The target was an (S)-ureidoglycine aminohydrolase cupin domain-containing protein.

Target sequence: MRYHSSQPADDSVVPIQQAAQREPSGTPPAHLLLTPAPVCRNFTDYRSVDGAFTCGTWDSTPYHRSAMFYHHYELMYLLDGSVTFIDEIGRTETFVRGDIFLVEQSAQCSWESREDVAKVYAIYRPA

Starting minibinder sequence: GELSEEEIEELLKEYFGIVSDLEEELKTASPKEAAVIMAIIEAIYIAILQALSGGPPDVEEVYNNLDEYSDSELAQIYDELQEMKAEWEAAQ

The predicted pose of the binder on its target:
């Protein structure tokens, strides 16, 4: 359910509009940013009634934020650019355009993107 | 704790009013100031979601715990609440 916004006609199969006009959106919190704040954009393709499952597309200018704790699962498919994650024990993973990966609930990792990045995402936040 | 329709309307008026003031400040903010202002707006938006879900809103607590939300989650919340704000303003 979208809060107070109009809802599209309901279908059981929802497309992800990868070329959708994404709107300027929120940024990582200032106290986590190690670089200037990025310009992020987002388009939500779907939100379940209880808000626990969502998906859409997102893009951003480069940034580096320190580690944060993930309270949800997030599947990411990179449409463009690259991103490096470093977890709490120093394990480093770099993903590039075309890669698909999952950040598990309870992961604690940083984010560093040195170029514009775009992704499809799906989020499940358990109650 | 559920808020009445009238209490929710008063909260939206107050919080969206604060967001509008902050959006005006953003126009002349330095990059460092802009990051802080954005975090405050995000905290207000999450507090609105708390209120709509029947819980007590607490902007300061949310602000201090924004690291509970991922980058794309904050982006999504911001986008959804900006749309809500625009629709609310059009209905005034």
């Amino acid at each position: 359910m979208r809060y107070h916004s109009s809802q599209p006609a309901d279908d059981s199969v929802v497309p992800i509009q990868q070329a959708a006009q994404r709107e300027p959106s929120g940024t990582p919190p200032a106290h986590l940013l190690l670089t200037p704040a990025p310009v992020c954009r987002n388009f939500t393709d779907y939100r379940s009634v209880d808000g626990a499952f969502t998906c859409g597309t997102w893009d951003s200018t480069p940034y580096h934020r320190s580690a944060m704790f993930y309270h949800h699962y997030e599947l990411m498919y990179l449409l463009d650019g690259s991103v490096t994650f470093i977890d709490e024990i120093g394990r480093t993973e770099t993903f590039v355009r075309g890669d698909i990966f999952l950040v598990e609930q309870s992961a604690q990792c940083s984010w560093e993107s040195r170029e514009d990045v775009a992704k499809v995402y799906a989020i499940y936040r358990p109650a | 704790g559920e808020l009445s329709e009238e209490e929710i309307e008063e909260l939206l008026k107050e919080y969206f009013g604060i967001v509008s003031d902050l959006e005006e400040e953003l126009k002349t903010a330095s990059p460092k100031e802009a990051a802080v202002i954005m975090a405050i707006i995000e905290a207000i938006y999450i507090a609105i979601l708390q209120a709509l879900s029947g819980g007590p809103p607490d902007v300061e607590e949310v602000y201090n715990n924004l690291d509970e939300y991922s980058d794309s989650e904050l982006a999504q919340i911001y986008d959804e609440l900006q749309e809500m704000k625009a629709e609310w303003e059009a209905a005034q």

Nothing was measured at the bench: all structures and effects on binding were computed predictions.

## Variant 1: S53M, S70W

Should the binder carry S53M and S70W, its affinity was predicted to fall sharply, so the starting design remained the baseline. Binder Ser53, in helix 2, had no lasting contact with the target. Ser70, in the loop before helix 4, lay against target Tyr70 and hydrogen-bonded to target His72 and Glu74. The variant could not be placed reliably on the target. A bulky indole in that small polar site was the likelier cause, though neither mutation was tested alone.

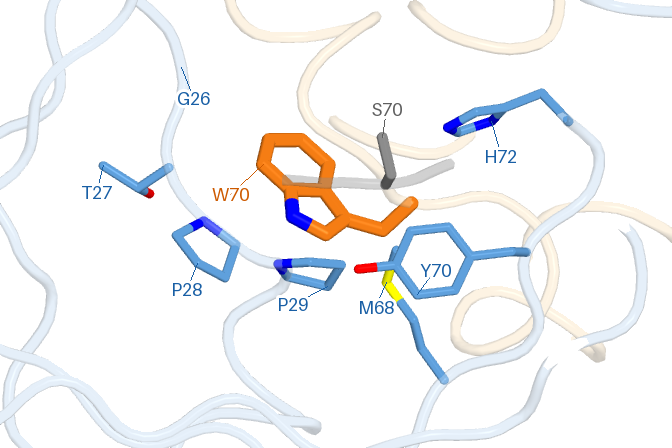
S70W near target Tyr70 and His72, with the old side chain in gray, the new one in orange and target residues in blue. Throughout, dashed lines are the polar contacts of just the one model drawn; the text follows the consensus of the predictions, so the two can differ.

## Variant 2: E42Y, E68Y, M84I

Relative to the baseline, E42Y, E68Y and M84I together were predicted to bind far worse, and they were dropped. Glu42 in helix 2 had touched target Gly26 and hydrogen-bonded to the Thr27 backbone. Glu68 in helix 3 had rested on target His71, with its own backbone bonded to target Arg125, and Met84 in helix 4 had met target Tyr3. No dependable binding geometry emerged, so the loss could not be traced to any one site.

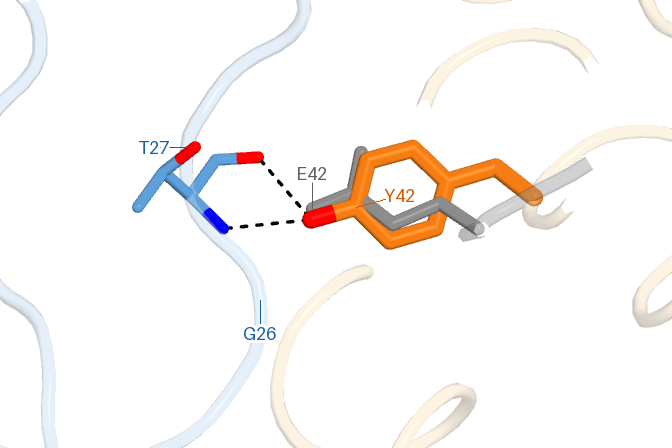
E42Y beside target Gly26 and Thr27.

## Variant 3: M38R, Q76E

Under M38R and Q76E, computed affinity went up, and both joined the baseline. In helix 4, Gln76 had touched and hydrogen-bonded to target Thr54. Glu76 kept those contacts, made similar ones with target Tyr121 and formed a salt bridge with target Arg125. In helix 2, Met38 had lain against target Gly26, whereas Arg38 only grazed Thr27. Some packing elsewhere along target Gly26 to Pro29 was lost. Adding a negative charge near an arginine, with little change in shape, plausibly drove the gain, but Q76E was not isolated.

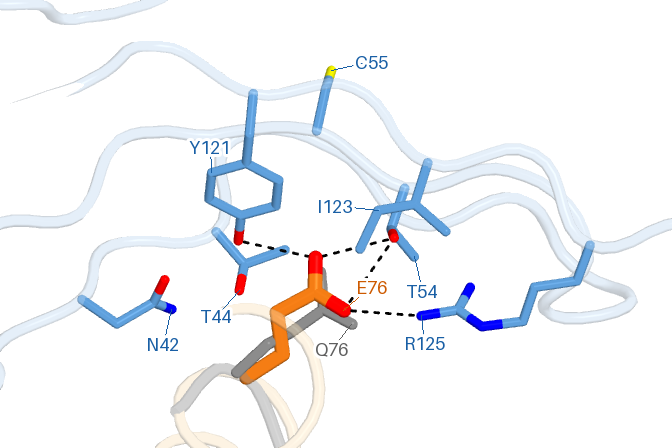
Q76E among target Thr54, Tyr121 and Arg125.

## Variant 4: K32E, V36K, E42N

It seemed from the predictions that K32E, V36K and E42N, all in helix 2, left affinity higher, and they were carried forward. Glu32 brushed target Pro36 and Ala37, where Lys32 had made no stable contact. Lys36 gave up the valine's faint touch on target Ala30. Asn42 lost the glutamate's hydrogen bond to the target Thr27 backbone.

These local changes did little to explain the gain. Farther away, binder Asp67 settled against target His31, and binder Glu80 against target Arg47. Binder Glu76 gained a salt bridge to that arginine while losing its packing with target Tyr121. The binder may have seated itself a little differently.

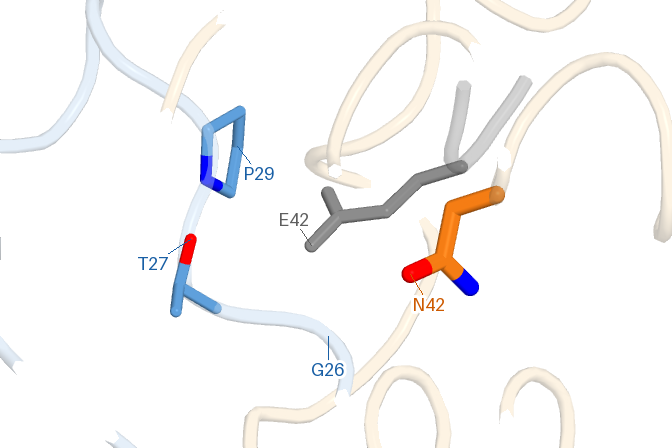
E42N near target Gly26, Thr27 and Pro29.

## Variant 5: A35V, E76Q

Were the binder to carry A35V and E76Q, its affinity was expected to fall steeply, and the baseline stood. In helix 2, Ala35 had only skimmed target Thr27 and Ala37, while the larger valine pressed against Ala30 and Ala37. Gln76 still touched target Thr54 and also met Tyr121, but it lacked the glutamate's hydrogen bond to Thr54 and its salt bridges to target Arg47 and Arg125. Extra packing, including binder Tyr69 against Arg125, apparently did not compensate for the missing charge, though the valine may also have done harm.

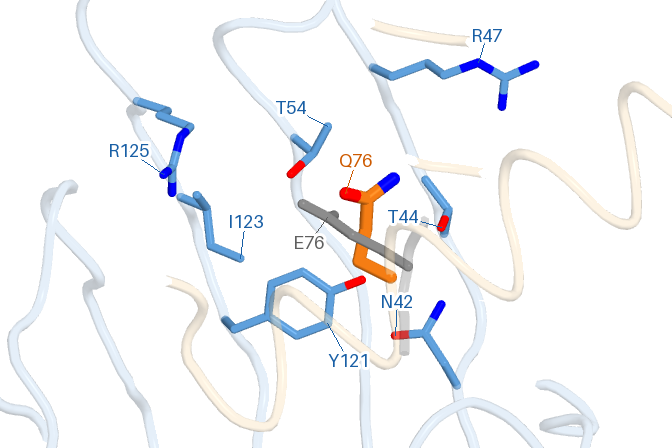
E76Q with target Arg47, Thr54, Tyr121 and Arg125.

## Variant 6: S70M, D71N

Compared with the baseline, S70M with D71N was modelled to bind much worse and was not kept. Ser70 had sat against target Met68 and Tyr70, hydrogen-bonding to His72 and Glu74. Asp71, at the start of helix 4, had touched target Pro28, hydrogen-bonded to Tyr63 and formed a salt bridge with Arg65. Methionine removed the hydroxyl and asparagine removed the charge, and the binder's position on the target became uncertain. This suggested that one or both of these neighbours served as an anchor.

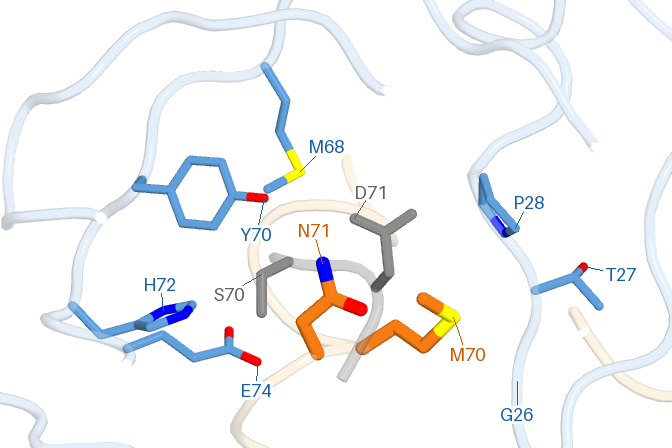
D71N and S70M near target Pro28, Met68, Tyr70, His72 and Glu74.

## Variant 7: E76Q, D79N

Under E76Q and D79N, predicted affinity went down, and the baseline was unchanged. Gln76 rested on target Thr44 and Thr54 but again lost the salt bridges and the Thr54 hydrogen bond. One turn along helix 4, Asn79 kept the aspartate's hydrogen bond to target Asn42 and added one to the Pro24 backbone. Both mutations neutralised an acid, so the result fitted a preference for negative charge on this helix.

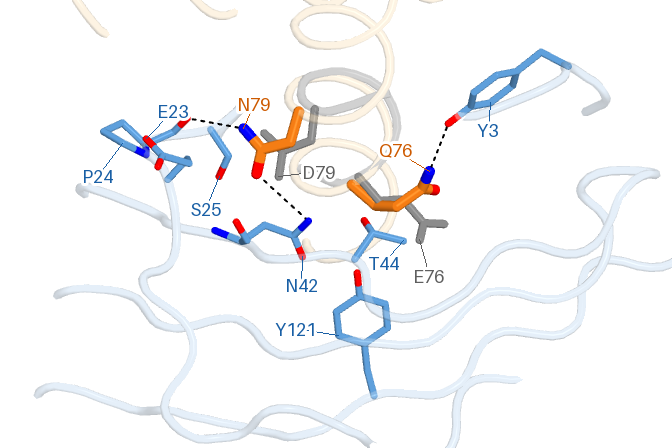
E76Q and D79N with target Pro24, Asn42, Thr44 and Tyr121.

## Variant 8: E68Q, S72P, E80D

It appeared that E68Q, S72P and E80D left computed affinity far lower, and all were discarded. Glu68 had hydrogen-bonded to target His71, and Glu80 had formed a salt bridge with target Arg47. Ser72, early in helix 4, had lain against target Tyr121 and hydrogen-bonded to target Glu74 and Lys119. No trustworthy complex was obtained. Proline, which has no hydroxyl or backbone NH to offer, was the leading suspect, but the other mutations could have contributed.

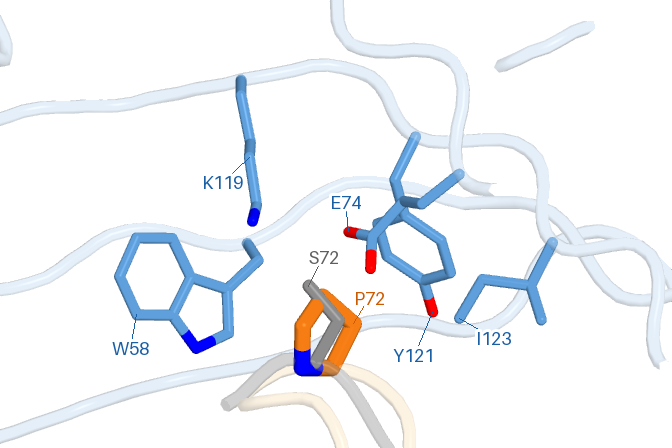
S72P facing target Glu74, Lys119 and Tyr121.

## Variant 9: D71E, Y78Q, E80D

Should helix 4 carry D71E, Y78Q and E80D, affinity was predicted to drop a long way, so none was retained. Glu71 preserved the aspartate's bonds to target Tyr63 and Arg65 and reached Trp58. Tyr78 had covered target Ser25 and Gly26, whereas Gln78 touched Ser25 and hydrogen-bonded to the Gly26 backbone. Asp80 still paired with target Arg47. The contacts did not account for so large a loss. Altered acid lengths may have strained the salt bridges, or the aromatic ring may have been missed.

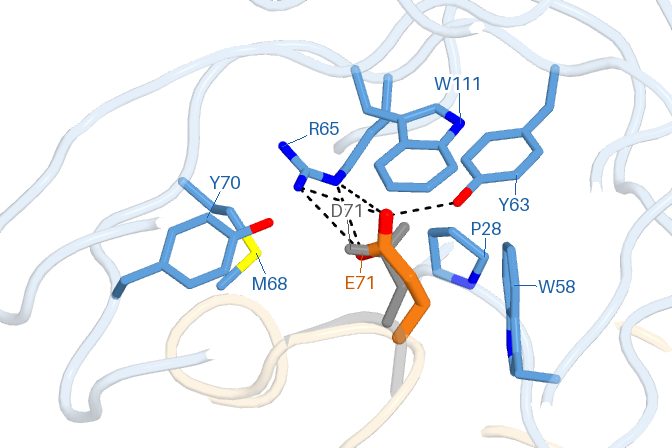
D71E among target Pro28, Trp58, Tyr63 and Arg65.

## Variant 10: A35V, R38M

Relative to the baseline, A35V with R38M was expected to bind far more weakly, and the pair was set aside. Val35 again leaned on target Ala30 and Ala37. Arg38 had by now come to rest on target Pro24, while methionine made only glancing contact with Ser25 to Thr27. Binder Asp67 also lost its packing with target His31. Both variants with Val35 fared very poorly, hinting that a branched side chain displaced helix 2, but each also undid a previously adopted mutation.

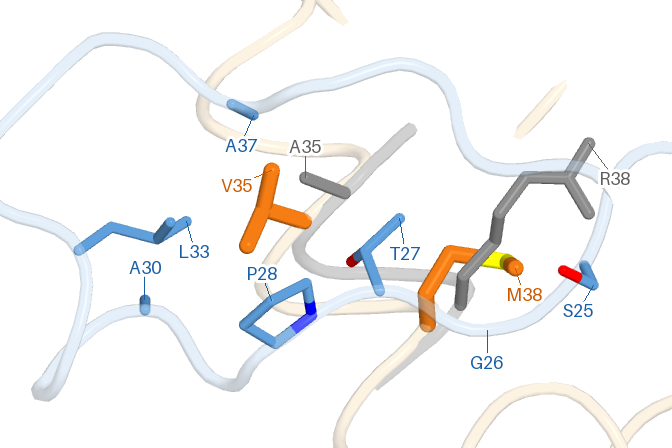
A35V and R38M near target Ser25 to Thr27, Ala30 and Ala37.

## Variant 11: L74Q, L81G

With L74Q and L81G, modelled affinity rose, and this variant became the baseline. Both positions lay in helix 4. Leu74 had only brushed target Gly26 to Pro29, whereas Gln74 fitted against Gly26 and Thr27, perhaps because an amide suited the exposed backbone of that loop. Position 81 had no persistent target contact before or after, and its role was unclear.

Elsewhere, binder Glu32 closed on target Ala37, and binder Arg38 touched target Ser25 and hydrogen-bonded to the Pro24 backbone. The gain came even though binder Ser70 lost its bond to target His72 and binder Glu76 lost its bridge to target Arg47.

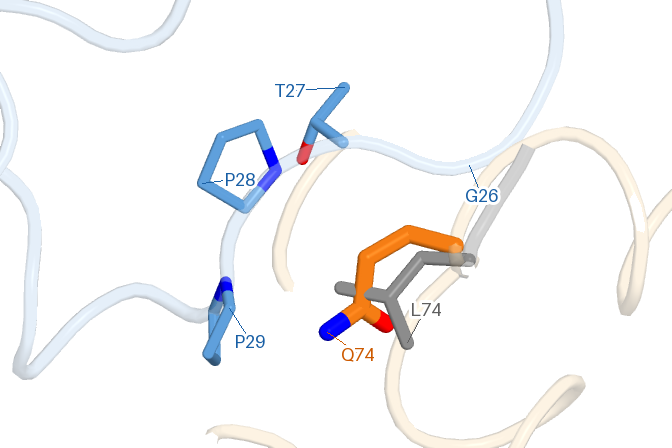
L74Q alongside target Gly26 to Pro29.

## Variant 12: Q74Y, D79N

The predictions suggested that Q74Y and D79N left affinity lower, and neither was adopted. Tyr74 moved the glutamine's contact along the target loop, leaving Gly26 to cover Thr27 to Pro29. Asn79 exchanged the aspartate's hydrogen bonds to target Ser25 and Asn42 for one to the Pro24 backbone. Binder Ser70 regained target His72, but binder Arg38 let go of target Pro24 and binder Glu32 lost packing with target Ala37. Asn79 may have competed with Arg38 for Pro24, a residue it also reached in variant 7.

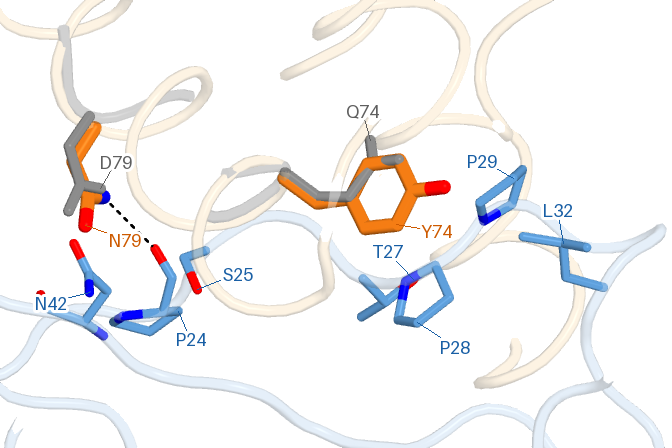
Q74Y and D79N with target Pro24, Ser25, Thr27 to Pro29 and Asn42.

## Variant 13: E32L, R38Q

If the binder carried E32L and R38Q, its affinity was predicted to fall, so the baseline held. Glu32 had lain against target Pro36 and Ala37 and hydrogen-bonded to the Ala37 backbone. Arg38 had done likewise at target Pro24 and Ser25, bonding to the Pro24 backbone. Neither replacement stayed in touch with the target, and binder Asp67 lost target His31. New packing appeared elsewhere, such as binder Ala35 against target Ala30, but seemingly could not replace these polar attachments.

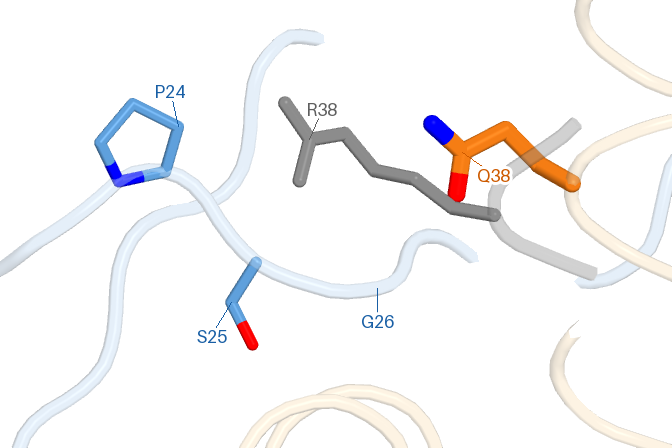
R38Q near target Pro24, Ser25 and Gly26.

## Variant 14: Y69F, D71H, A75N

Against the baseline, Y69F, D71H and A75N were computed to bind far worse, and they were rejected. Binder Tyr69, in the loop, had merely grazed target Met68. Asp71 had held target Tyr63 and Arg65, while Ala75 in helix 4 had sat against target Asn42 with its backbone bonded to target Ser25. The variant had no convincing placement. Losing the acid beside Arg65 and crowding the alanine's site were both plausible causes.

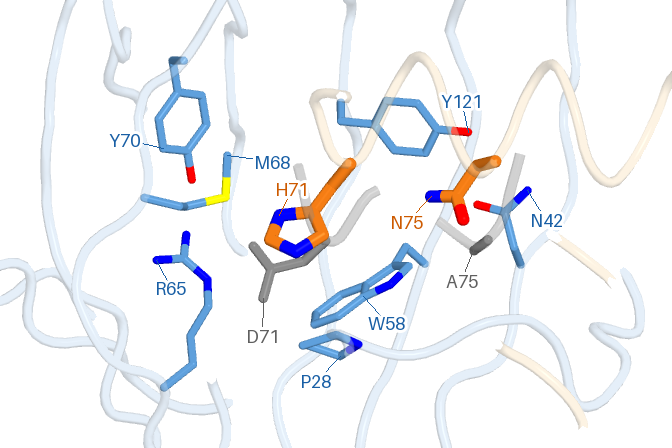
D71H and A75N laid onto the earlier design's pose, near target Pro28, Asn42 and Arg65.

## Variant 15: E73D, Q74N

Under E73D and Q74N, expected affinity went down, and the baseline stayed in place. Each mutation shortened a helix 4 side chain by a methylene. Asp73 kept the hydrogen bond to target His72 and the salt bridge to Arg125 but no longer nestled against the histidine. Asn74 stayed on target Gly26 and Thr27 and added a bond to the Thr27 backbone. Meanwhile, binder Arg38, Asp67 and Asp71 lost interactions with target Ser25, His31 and Pro28, respectively. The shorter side chains may have kept their partners at the expense of the wider fit.

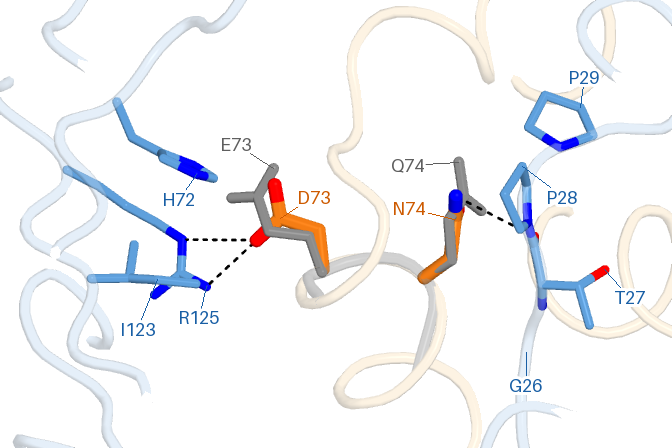
Q74N and E73D with target Gly26, Thr27, His72 and Arg125.

## Variant 16: E32Y, D67L

It seemed that E32Y and D67L left predicted affinity much lower, and they were not taken up. Tyr32 lay against target Ala30, abandoning the glutamate's hold on Pro36 and Ala37. In helix 3, Leu67 kept the aspartate's contact with target Leu32 but lost both packing and hydrogen bonding with His31. Variant 13 had lost the same attachments, which supported a role for polar side chains here without showing which position mattered more.

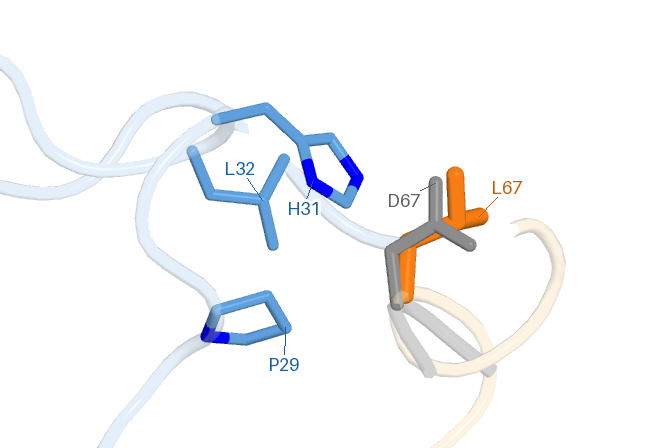
D67L beside target Pro29, His31 and Leu32.

## Final design

Variant 11 was the best overall and was predicted to bind far better than the starting design. It carried K32E, V36K, M38R, E42N, L74Q, Q76E and L81G.

Final sequence: GELSEEEIEELLKEYFGIVSDLEEELKTASPEEAAKIRAIINAIYIAILQALSGGPPDVEEVYNNLDEYSDSEQAEIYDEGQEMKAEWEAAQ

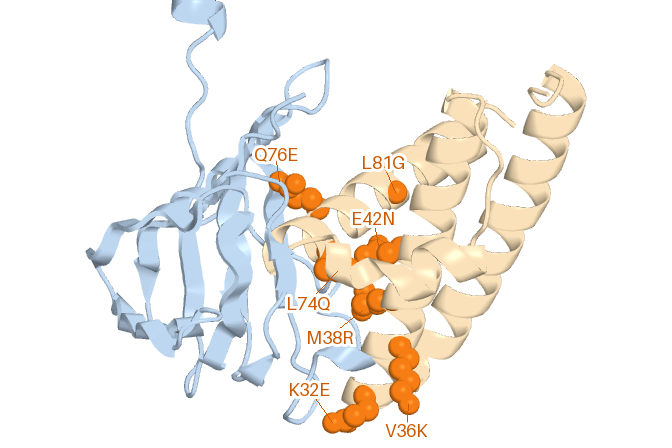
The final complex, with the target in pale blue, the binder in pale orange and side chains that differ from the start as orange spheres.

## What the predictions favored

Helix 4 and the preceding loop carried most of the interface. Because mutations always came in groups, preferences at single positions were inferred. The predictions favored small hydroxyl side chains at binder Ser70 and Ser72, both bonding to target Glu74. They also favored acids on the binder: Asp71 for target Tyr63 and Arg65, Glu73 and Glu76 for target Arg125, Asp79 for target Ser25 and Asn42, and Glu80 and Glu83 for target Arg47.

The target's Pro24 to Pro29 loop was best met by the binder's long, polar Arg38 and Gln74, small Ala75, aromatic Tyr78 and nonpolar Leu66. Binder Glu32 and Asp67 added hydrogen bonds to target Ala37 and His31, respectively.

Predicted binding suffered in variants that put bulk at binder position 70, proline at 72 or valine at 35, replaced Arg38, or neutralised the acids above. It also fell in variants that changed acid length at 71, 73 or 80, even when the salt bridges survived, so the predictions favored matching a side chain's reach as well as its charge.